The binder covers a surface of a Streptomyces bulb-type lectin domain-containing protein that is formed by several strands and their neighbouring loops. The strands present aromatic and aliphatic side chains interspersed with polar ones, while the loops are largely polar. The binder is a nanobody (VHH) of 113 residues. All structures and outcomes described here are computed predictions, and none comes from a binding experiment.

Target sequence: MTSKPKGKLMRTLMVGAAVLASLTLTTSAHAAAGSDHLNAGEALYPGQSISNETASGLTTLTMQDNGDLVLQASDGRVCWHSNTTTGFYAIYQSDDNFVVYDQGNHPVWASGTQGDGGDTTNVNMYGQVWVGEDEITGGYCVQ

Starting nanobody sequence: DVQLVESGGGLVQPGGSLRLSCAASESIFRFNRLAWYRQGPGEQRELVAVIQGEDNTVYADSVKGRFTISRDNAKNMVYLLMSNLRPEDTAVYYCNRDPSSPWGQGTQVTVSS

In silico complex, binder last:
Amino acid sequence: MTSKPKGKLMRTLMVGAAVLASLTLTTSAHAAAGSDHLNAGEALYPGQSISNETASGLTTLTMQDNGDLVLQASDGRVCWHSNTTTGFYAIYQSDDNFVVYDQGNHPVWASGTQGDGGDTTNVNMYGQVWVGEDEITGGYCVQ
Amino acid sequence: DVQLVESGGGLVQPGGSLRLSCAASESIFRFNRLAWYRQGPGEQRELVAVIQGEDNTVYADSVKGRFTISRDNAKNMVYLLMSNLRPEDTAVYYCNRDPSSPWGQGTQVTVSS
């Protein structure tokens, strides 16, 4: 952003703003839909997540900057992950598939749930991820 | 479902600007995410820009700082303002809600000297 500086902006510079930008990435607090689910057509971009409160605290599904889609319990344990290294965004599609794509828009992981029905991908209060009507994580992501 | 029709492409010299438009056949505010994709010669279709919600935008690294996506829900329009265009931006540009939805015909952008 090269907004034109006005006044004394110039000296502020610097400020290694770019460095701080990398930190802001962790503000991964921008959850799609802002809650526990993605509606059809909604996606998680790097650092974004959906989450739900469980008996053991907040369980979170995050599209991580390292290319992996990861479900974590409140203590940080990884309960499930797509095991991908080049993922860029995870999207619940209108065909009911939940897919991780890389920056070149190649699918690198998919739930394989297309056509199975349902309206959301969500994390429920038991720490399970459901894609439409299919539970995909095989267990409870709670302590 | 909703038809999305792309327009605004054309031939432009390097460094030039274009604004692409995507017109919807019905209200687009129910589609929280809308995106522009492009497909260059011999390439696969790649994500270019996303608007999710009113102002949550994401851009491919190759276009950051040069392209701006916006939406006007009252007019059922999505726009892609492209500036400082380069030959590698040459592609057919498409708008869509997600990759599983039907694709339109797209609009050709050609950047050449």

Residues are numbered sequentially along each chain, without an antibody numbering scheme. In the starting model, the nanobody's CDR1 loop lies against target Gly41, Glu42, Tyr45 and Ile91, and CDR2 meets target Ala43, Tyr45 and Phe88. CDR3 reaches target Gln93, Ser94, Asp95 and Tyr101, while the framework touches target Tyr89 and His106. Each variant adds a single binder mutation to the baseline, meaning the best design so far, and is compared with it. The starting nanobody is the first baseline.

The first variant carries p.Arg33Phe in CDR1, where the arginine rests against target Gly41 and Ile91 and forms a hydrogen bond with target Tyr45. The variant ranks far worse than the baseline, and no reliable bound arrangement emerges for it. Arginine combines a flexible hydrocarbon stem with a polar tip, so it can serve nonpolar and polar neighbours at once. Phenylalanine is rigid and lacks the hydrogen-bonding group, and either difference could account for the result.

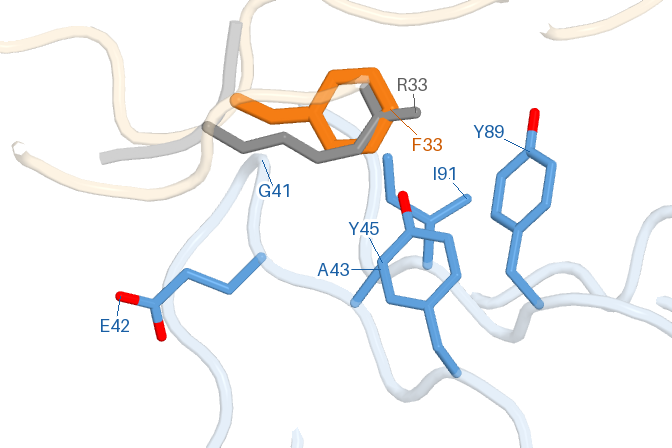
Close-up of p.Arg33Phe with target Gly41, Tyr45 and Ile91, showing the old side chain in gray, the new one in orange and target residues in blue. Only one of the repeated predictions is pictured each time, with dashes for its possible hydrogen bonds; a bond that most other predictions lack is treated as absent in the text.

In CDR2, p.Val50Phe replaces a valine that sits against the ring of target Tyr45. This variant is predicted to bind much worse. Its position on the target is uncertain, so no new contacts can be assigned. Although two aromatic rings can interact favourably, they need room to do so, and the space beside Tyr45 may accommodate only a compact side chain.

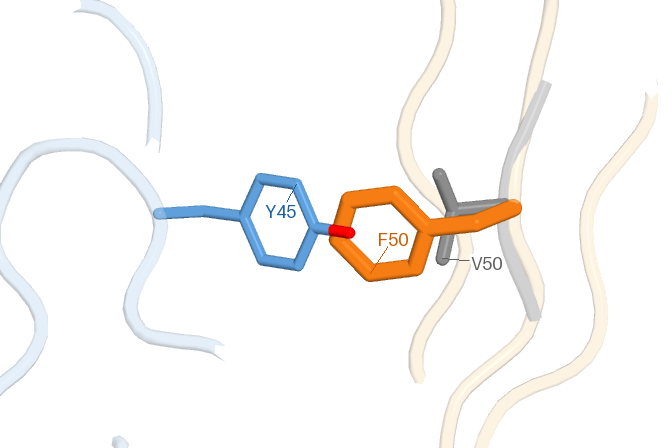
The p.Val50Phe site with target Tyr45, the variant superposed on the baseline pose.

The mutation p.Pro99Leu alters the CDR3 proline that contacts target Tyr101. The modelled interface deteriorates sharply, to the point that the nanobody has no well-defined placement. Leucine is also nonpolar, but it projects farther and does not restrain the backbone as proline does. The proline probably helps shape the loop as well as offering a compact surface to the tyrosine.

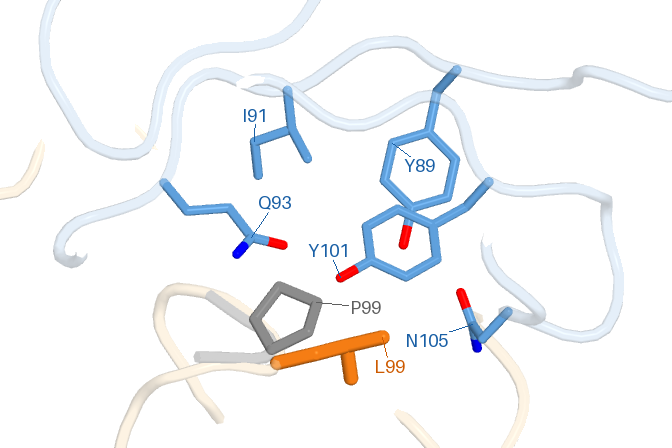
Close-up of p.Pro99Leu with target Tyr89, Ile91, Gln93, Tyr101 and Asn105.

With p.Arg33Val, a short branched side chain replaces the CDR1 arginine that touches target Gly41 and Ile91 and bonds to Tyr45. The variant is expected to be a much weaker binder, and its docking is unresolved. Since a small and a large hydrophobic residue both fare poorly here, excess bulk cannot be the whole explanation. Both remove the arginine's charge and its long reach to the tyrosine, which are the likelier requirements.

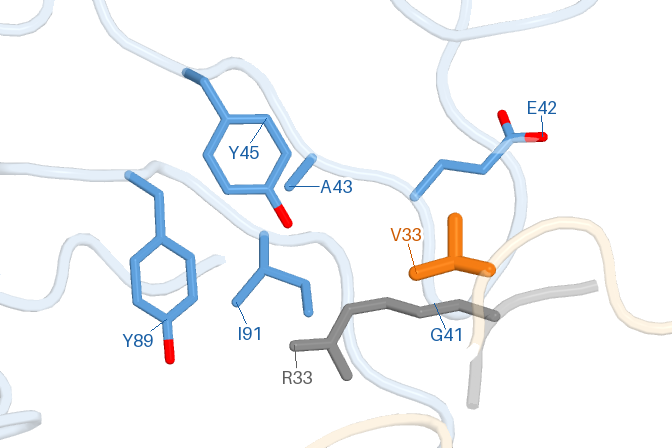
Close-up of p.Arg33Val with target Gly41, Glu42, Ala43, Tyr45, Tyr89 and Ile91.

At the base of CDR3, p.Arg97Gln changes an arginine that only grazes target Ala40, Gly41, Ile91 and Ser94. The variant ranks worse and is set aside. The glutamine keeps just a faint contact with Gly41, and nearby binder Ser100 loses its hydrogen bond to the backbone of target Asp95. With so little direct contact at position 97, an indirect effect on the loop is plausible, although the lost bond need not be the cause.

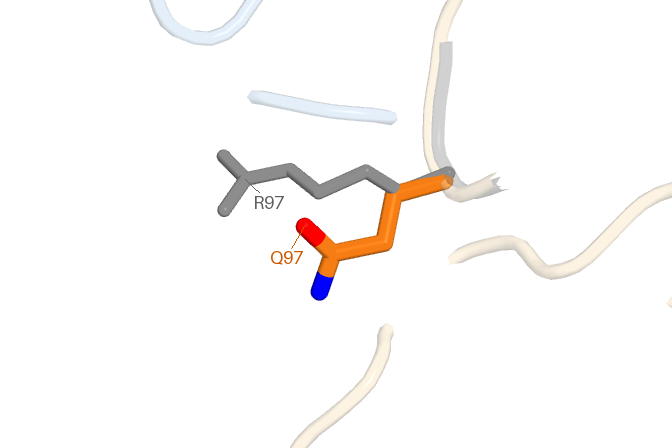
The p.Arg97Gln site, with the earlier binder superposed on the variant's pose and no target residue close enough to be drawn.

The mutation p.Asp98Asn affects a CDR3 aspartate that lies against target Gln93 and makes hydrogen bonds to both the backbone and the side chain of target Ser94. Predicted binding is far worse, with no dependable model of the complex. Asparagine has nearly the same shape, but it is neutral and exchanges an accepting oxygen for a donating amide group. This suggests that the site depends on the carboxylate's charge or its pattern of hydrogen-bond acceptors.

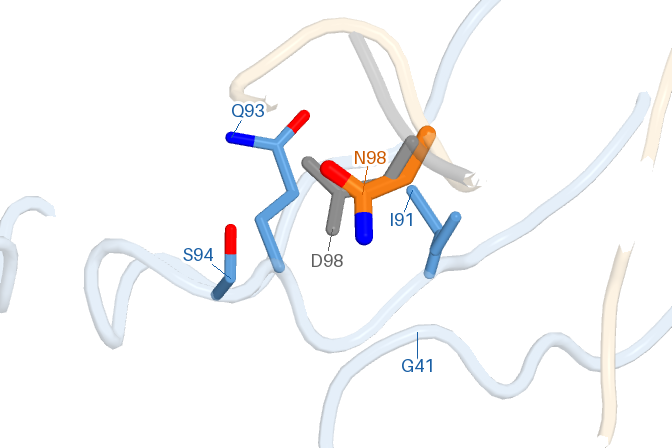
The p.Asp98Asn site with target Gly41, Ile91, Gln93 and Ser94, the variant superposed on the baseline pose.

In p.Pro99Tyr, an aromatic residue takes the place of the CDR3 proline next to target Tyr101. A much weaker binder is expected. The variant cannot be placed with any assurance, so there is no evidence that the two tyrosines stack. Like leucine, tyrosine adds volume and releases the backbone restraint, and these variants do not separate the two effects.

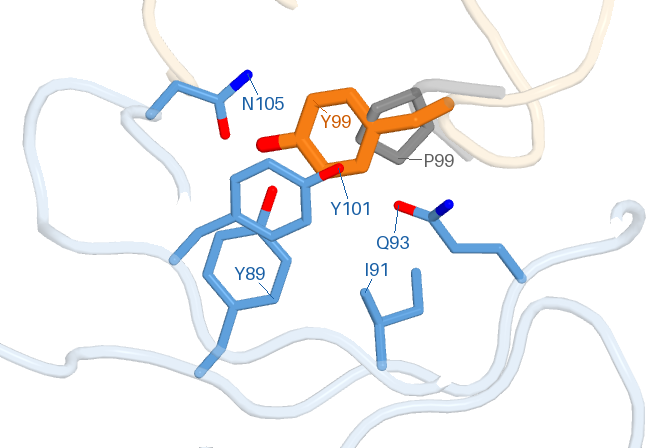
The p.Pro99Tyr site with target Ile91, Gln93 and Tyr101, the variant superposed on the baseline pose.

The CDR2 mutation p.Gln52Phe removes a glutamine that is hydrogen-bonded to the backbone of target Ala43. The modelled interface deteriorates severely, leaving the binding orientation undetermined. An exposed backbone group needs a polar partner once a binder shields it from water. A phenyl ring cannot fill that role and may also crowd the strand.

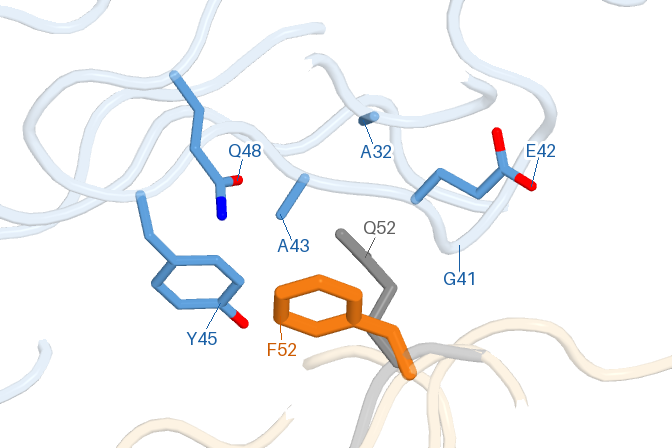
The p.Gln52Phe site with target Glu42, Ala43, Tyr45 and Gln48, the variant superposed on the baseline pose.

Binder Ser100, the site of p.Ser100Ala in CDR3, nestles against target Gln93 and Asp95 and forms hydrogen bonds with Ser94 and the Asp95 backbone. The variant ranks about level with the baseline, which is retained. Alanine preserves the close contact with Gln93 and Asp95 but makes none of the hydrogen bonds. Those bonds therefore seem to add little overall, perhaps because they only replace bonds that the same groups would make with water.

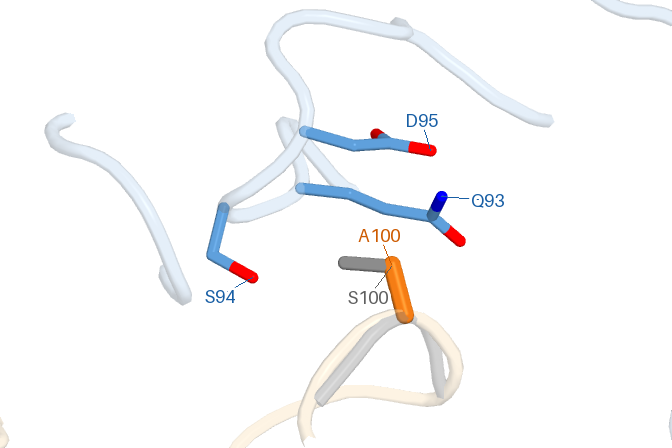
Close-up of p.Ser100Ala with target Gln93, Ser94 and Asp95.

The mutation p.Ser100Asp puts a carboxylate in place of the same serine, beside target Gln93, Ser94 and Asp95. This variant is predicted to bind far worse and yields no trustworthy bound structure. Aspartate is larger than serine or alanine, and it would bring a negative charge close to target Asp95 and binder Asp98. Crowding and repulsion could both contribute.

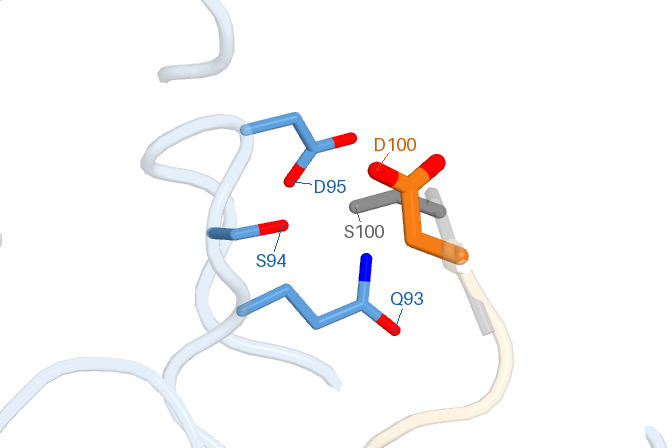
Close-up of p.Ser100Asp with target Gln93, Ser94 and Asp95.

In p.Asp98His, an imidazole ring replaces the CDR3 carboxylate that adjoins target Gln93 and bonds to Ser94. The variant ranks far below the baseline, and its placement is unreliable. Histidine can form hydrogen bonds, but it is bulkier, carries no negative charge and presents its polar atoms differently. Taken with asparagine, it suggests that polarity alone is insufficient here.

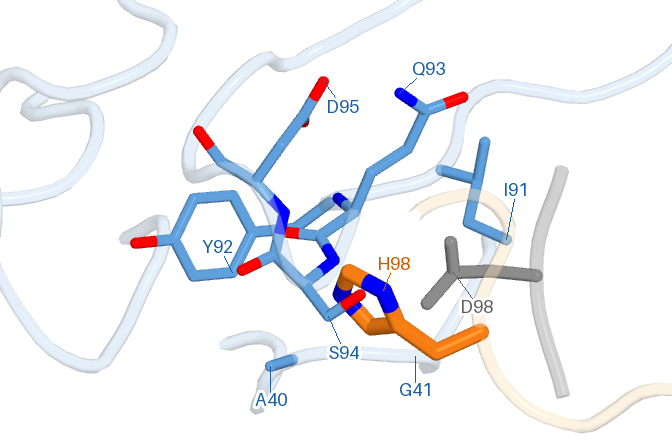
The p.Asp98His site with target Ile91, Gln93, Ser94 and Asp95, the variant superposed on the baseline pose.

The mutation p.Ser100Leu introduces a branched hydrocarbon where the CDR3 serine meets target Gln93, Ser94 and Asp95. The result is expected to be a far weaker binder, for which the prediction settles on no clear orientation. Leucine is uncharged, so repulsion cannot explain this outcome. The simplest reading of the alanine, aspartate and leucine variants together is that position 100 has room only for a small side chain.

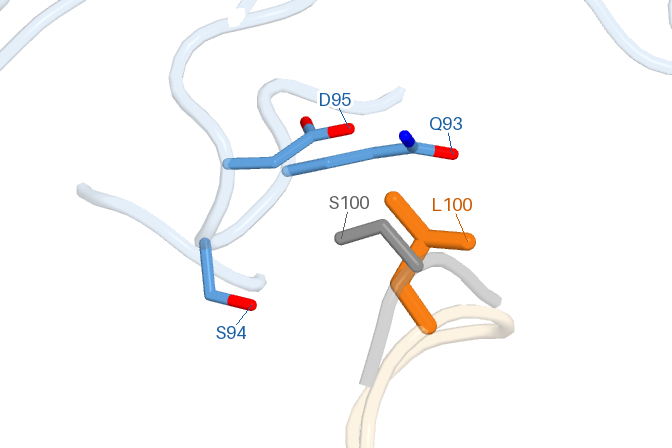
Close-up of p.Ser100Leu with target Gln93, Ser94 and Asp95.

With p.Arg97Thr, threonine replaces the CDR3 arginine that lightly brushes target Ala40, Gly41, Ile91 and Ser94. The modelled interface improves, and this variant becomes the baseline. Thr97 itself makes only marginal contact with Gly41, and the gains appear elsewhere. Binder Gln44 now rests against target His106, binder Glu46 against target Gly104, and binder Asn56 against target His30.

Removing the positive charge is not a sufficient explanation, because glutamine does that too. Threonine is short, branches at its beta carbon and favours an extended backbone. It may therefore support the base of CDR3 in a way that lets the whole nanobody sit slightly differently.

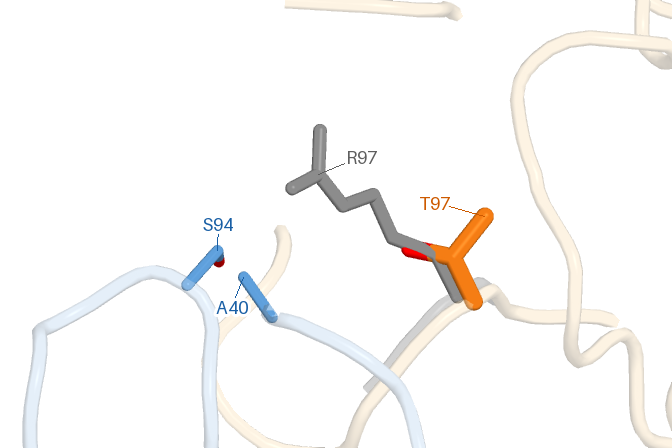
Close-up of p.Arg97Thr with target Ala40 and Ser94.

On the baseline containing Thr97, p.Asn32Arg changes a CDR1 asparagine that touches and hydrogen-bonds to target Glu42 in the starting model. The variant is predicted to bind worse and is not kept. Despite the nearby glutamate, the arginine finds no consistent partner on the target. Binder Tyr37 gains a hydrogen bond to target Tyr89, but the contacts of binder Glu46 with Gly104 and binder Asn56 with His30 disappear. Opposite charges pair well only when the geometry allows, and arginine may be too long for a gap that asparagine spans.

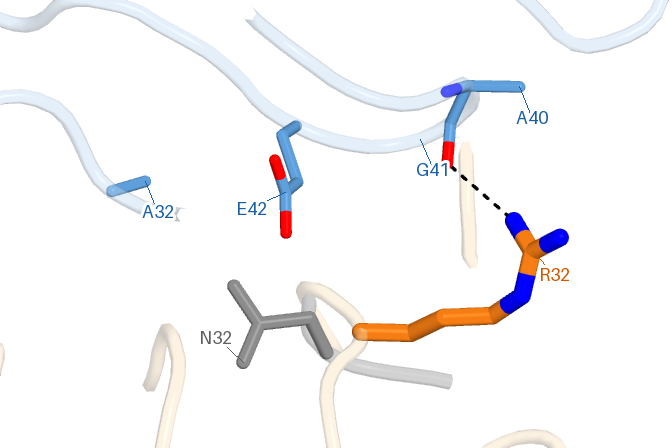
Close-up of p.Asn32Arg with target Ala32, Ala40, Gly41 and Glu42.

The mutation p.Asp98Ser shortens the CDR3 residue that contacts target Gln93 and bonds to the backbone and side chain of Ser94. Compared with the Thr97 baseline, the modelled interface deteriorates greatly, and no convincing complex is obtained. Serine is unlikely to crowd the site, yet it fares poorly, as asparagine and histidine do. The shared loss of the carboxylate remains the most plausible cause.

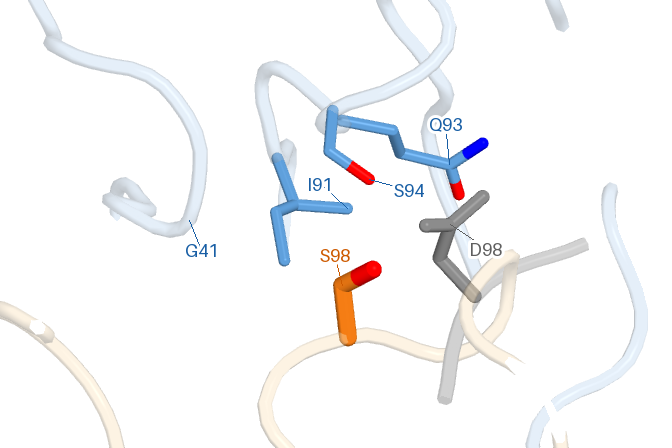
Close-up of p.Asp98Ser with target Gly41, Ile91, Gln93 and Ser94.

In p.Thr97Ser, a methyl group is removed from the CDR3 threonine, whose only link to the target is a slight contact with Gly41. The variant ranks worse, so threonine stays. Serine skims target Gly41 and Ile91, a difference that does not explain the decline. Because it keeps the hydroxyl and is smaller still, neither a hydroxyl nor small size appears to be enough. Threonine's branched shape may be what matters, possibly through its fit within the nanobody.

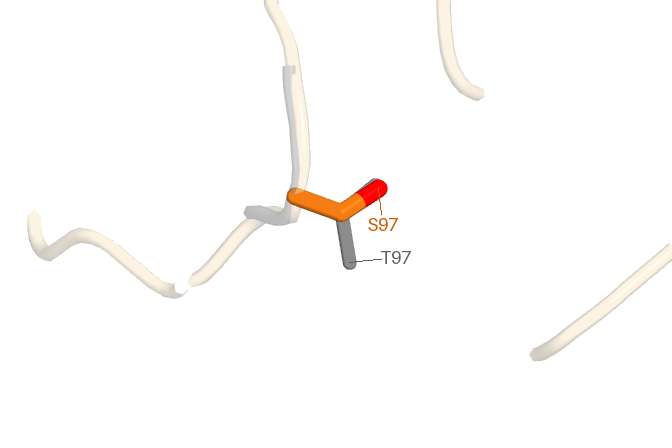
The p.Thr97Ser site, with no target residue close enough to be drawn.

The mutation p.Asp98Phe places an aromatic ring at the CDR3 position where aspartate meets target Gln93 and hydrogen-bonds to Ser94. The variant is expected to be a much weaker binder, and how it would sit on the target remains unclear. Phenylalanine adds bulk while leaving Ser94 without its partner. Small, similarly sized and large replacements all rank far worse at this position, which points to a specific need for the acidic group.

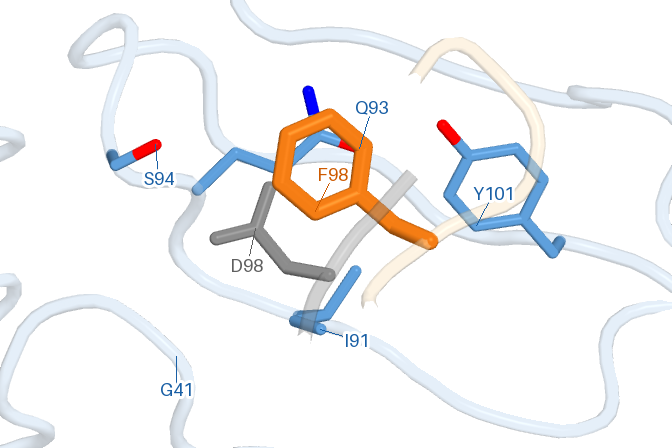
Close-up of p.Asp98Phe with target Gly41, Ile91, Gln93, Ser94 and Tyr101.

In CDR2, p.Thr57Ile replaces a threonine that has no persistent contact with the target. The variant is predicted to bind better and becomes the baseline. Isoleucine does not engage the target either, but the adjacent binder Asn56 gives up its contact with target His30 and forms a hydrogen bond with target Gln48. Binder Asn32, meanwhile, comes to lie against His30. Isoleucine keeps threonine's branching while being more hydrophobic, and it may adjust how CDR2 sits against the body of the nanobody, although the contacts do not establish this.

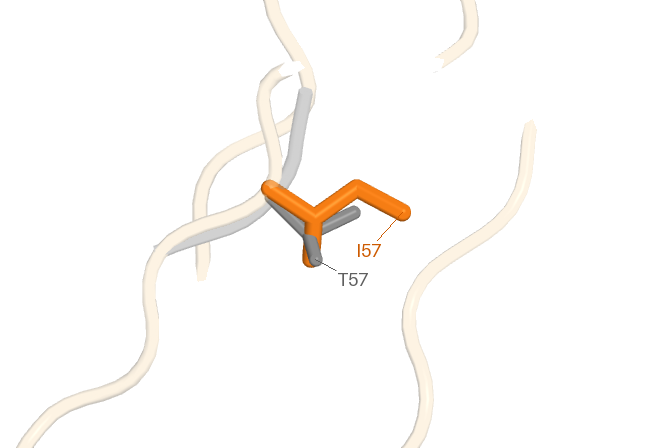
The p.Thr57Ile site, with the earlier binder superposed on the variant's pose and no target residue close enough to be drawn.

The best design overall carries p.Thr57Ile and p.Arg97Thr. It ranks far better than the starting nanobody, and its predicted interface is of moderate confidence.

Final nanobody sequence: DVQLVESGGGLVQPGGSLRLSCAASESIFRFNRLAWYRQGPGEQRELVAVIQGEDNIVYADSVKGRFTISRDNAKNMVYLLMSNLRPEDTAVYYCNTDPSSPWGQGTQVTVSS

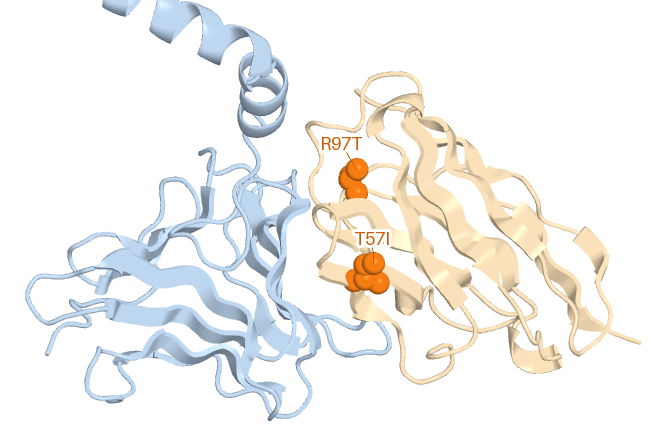
The whole final complex, with the target in pale blue, the binder in pale orange and the side chains that differ from the start as orange spheres.

On this target, the predictions favour keeping a closely fitted set of contacts in all three CDRs. In CDR3, they call for an aspartate at binder position 98 to bond with target Ser94, a proline at 99 against target Tyr101, and a small residue at 100, serine or alanine, beside target Gln93 and Asp95. In CDR1, they favour arginine at 33, which spans target Gly41, Ile91 and Tyr45, and asparagine over arginine at 32, near target His30 and Glu42. In CDR2, compact Val50 suits target Tyr45, and polar Gln52 suits the backbone of target Ala43. Binder Leu47 and Val58 cover the aromatic patch of target Tyr45, Phe88 and Tyr89, while binder Tyr37 and Gln44 meet target Asn105 and His106, although these binder positions are untested.

The changes to avoid, according to the predictions, are bulky side chains at 50, 52, 99 and 100, an aspartate at 100, hydrophobic replacements for Arg33, and loss of the carboxylate at 98. The predicted gains come from positions with little or no target contact, where the beta-branched residues Thr97 and Ile57 appear to help the neighbouring loops present their side chains to the target.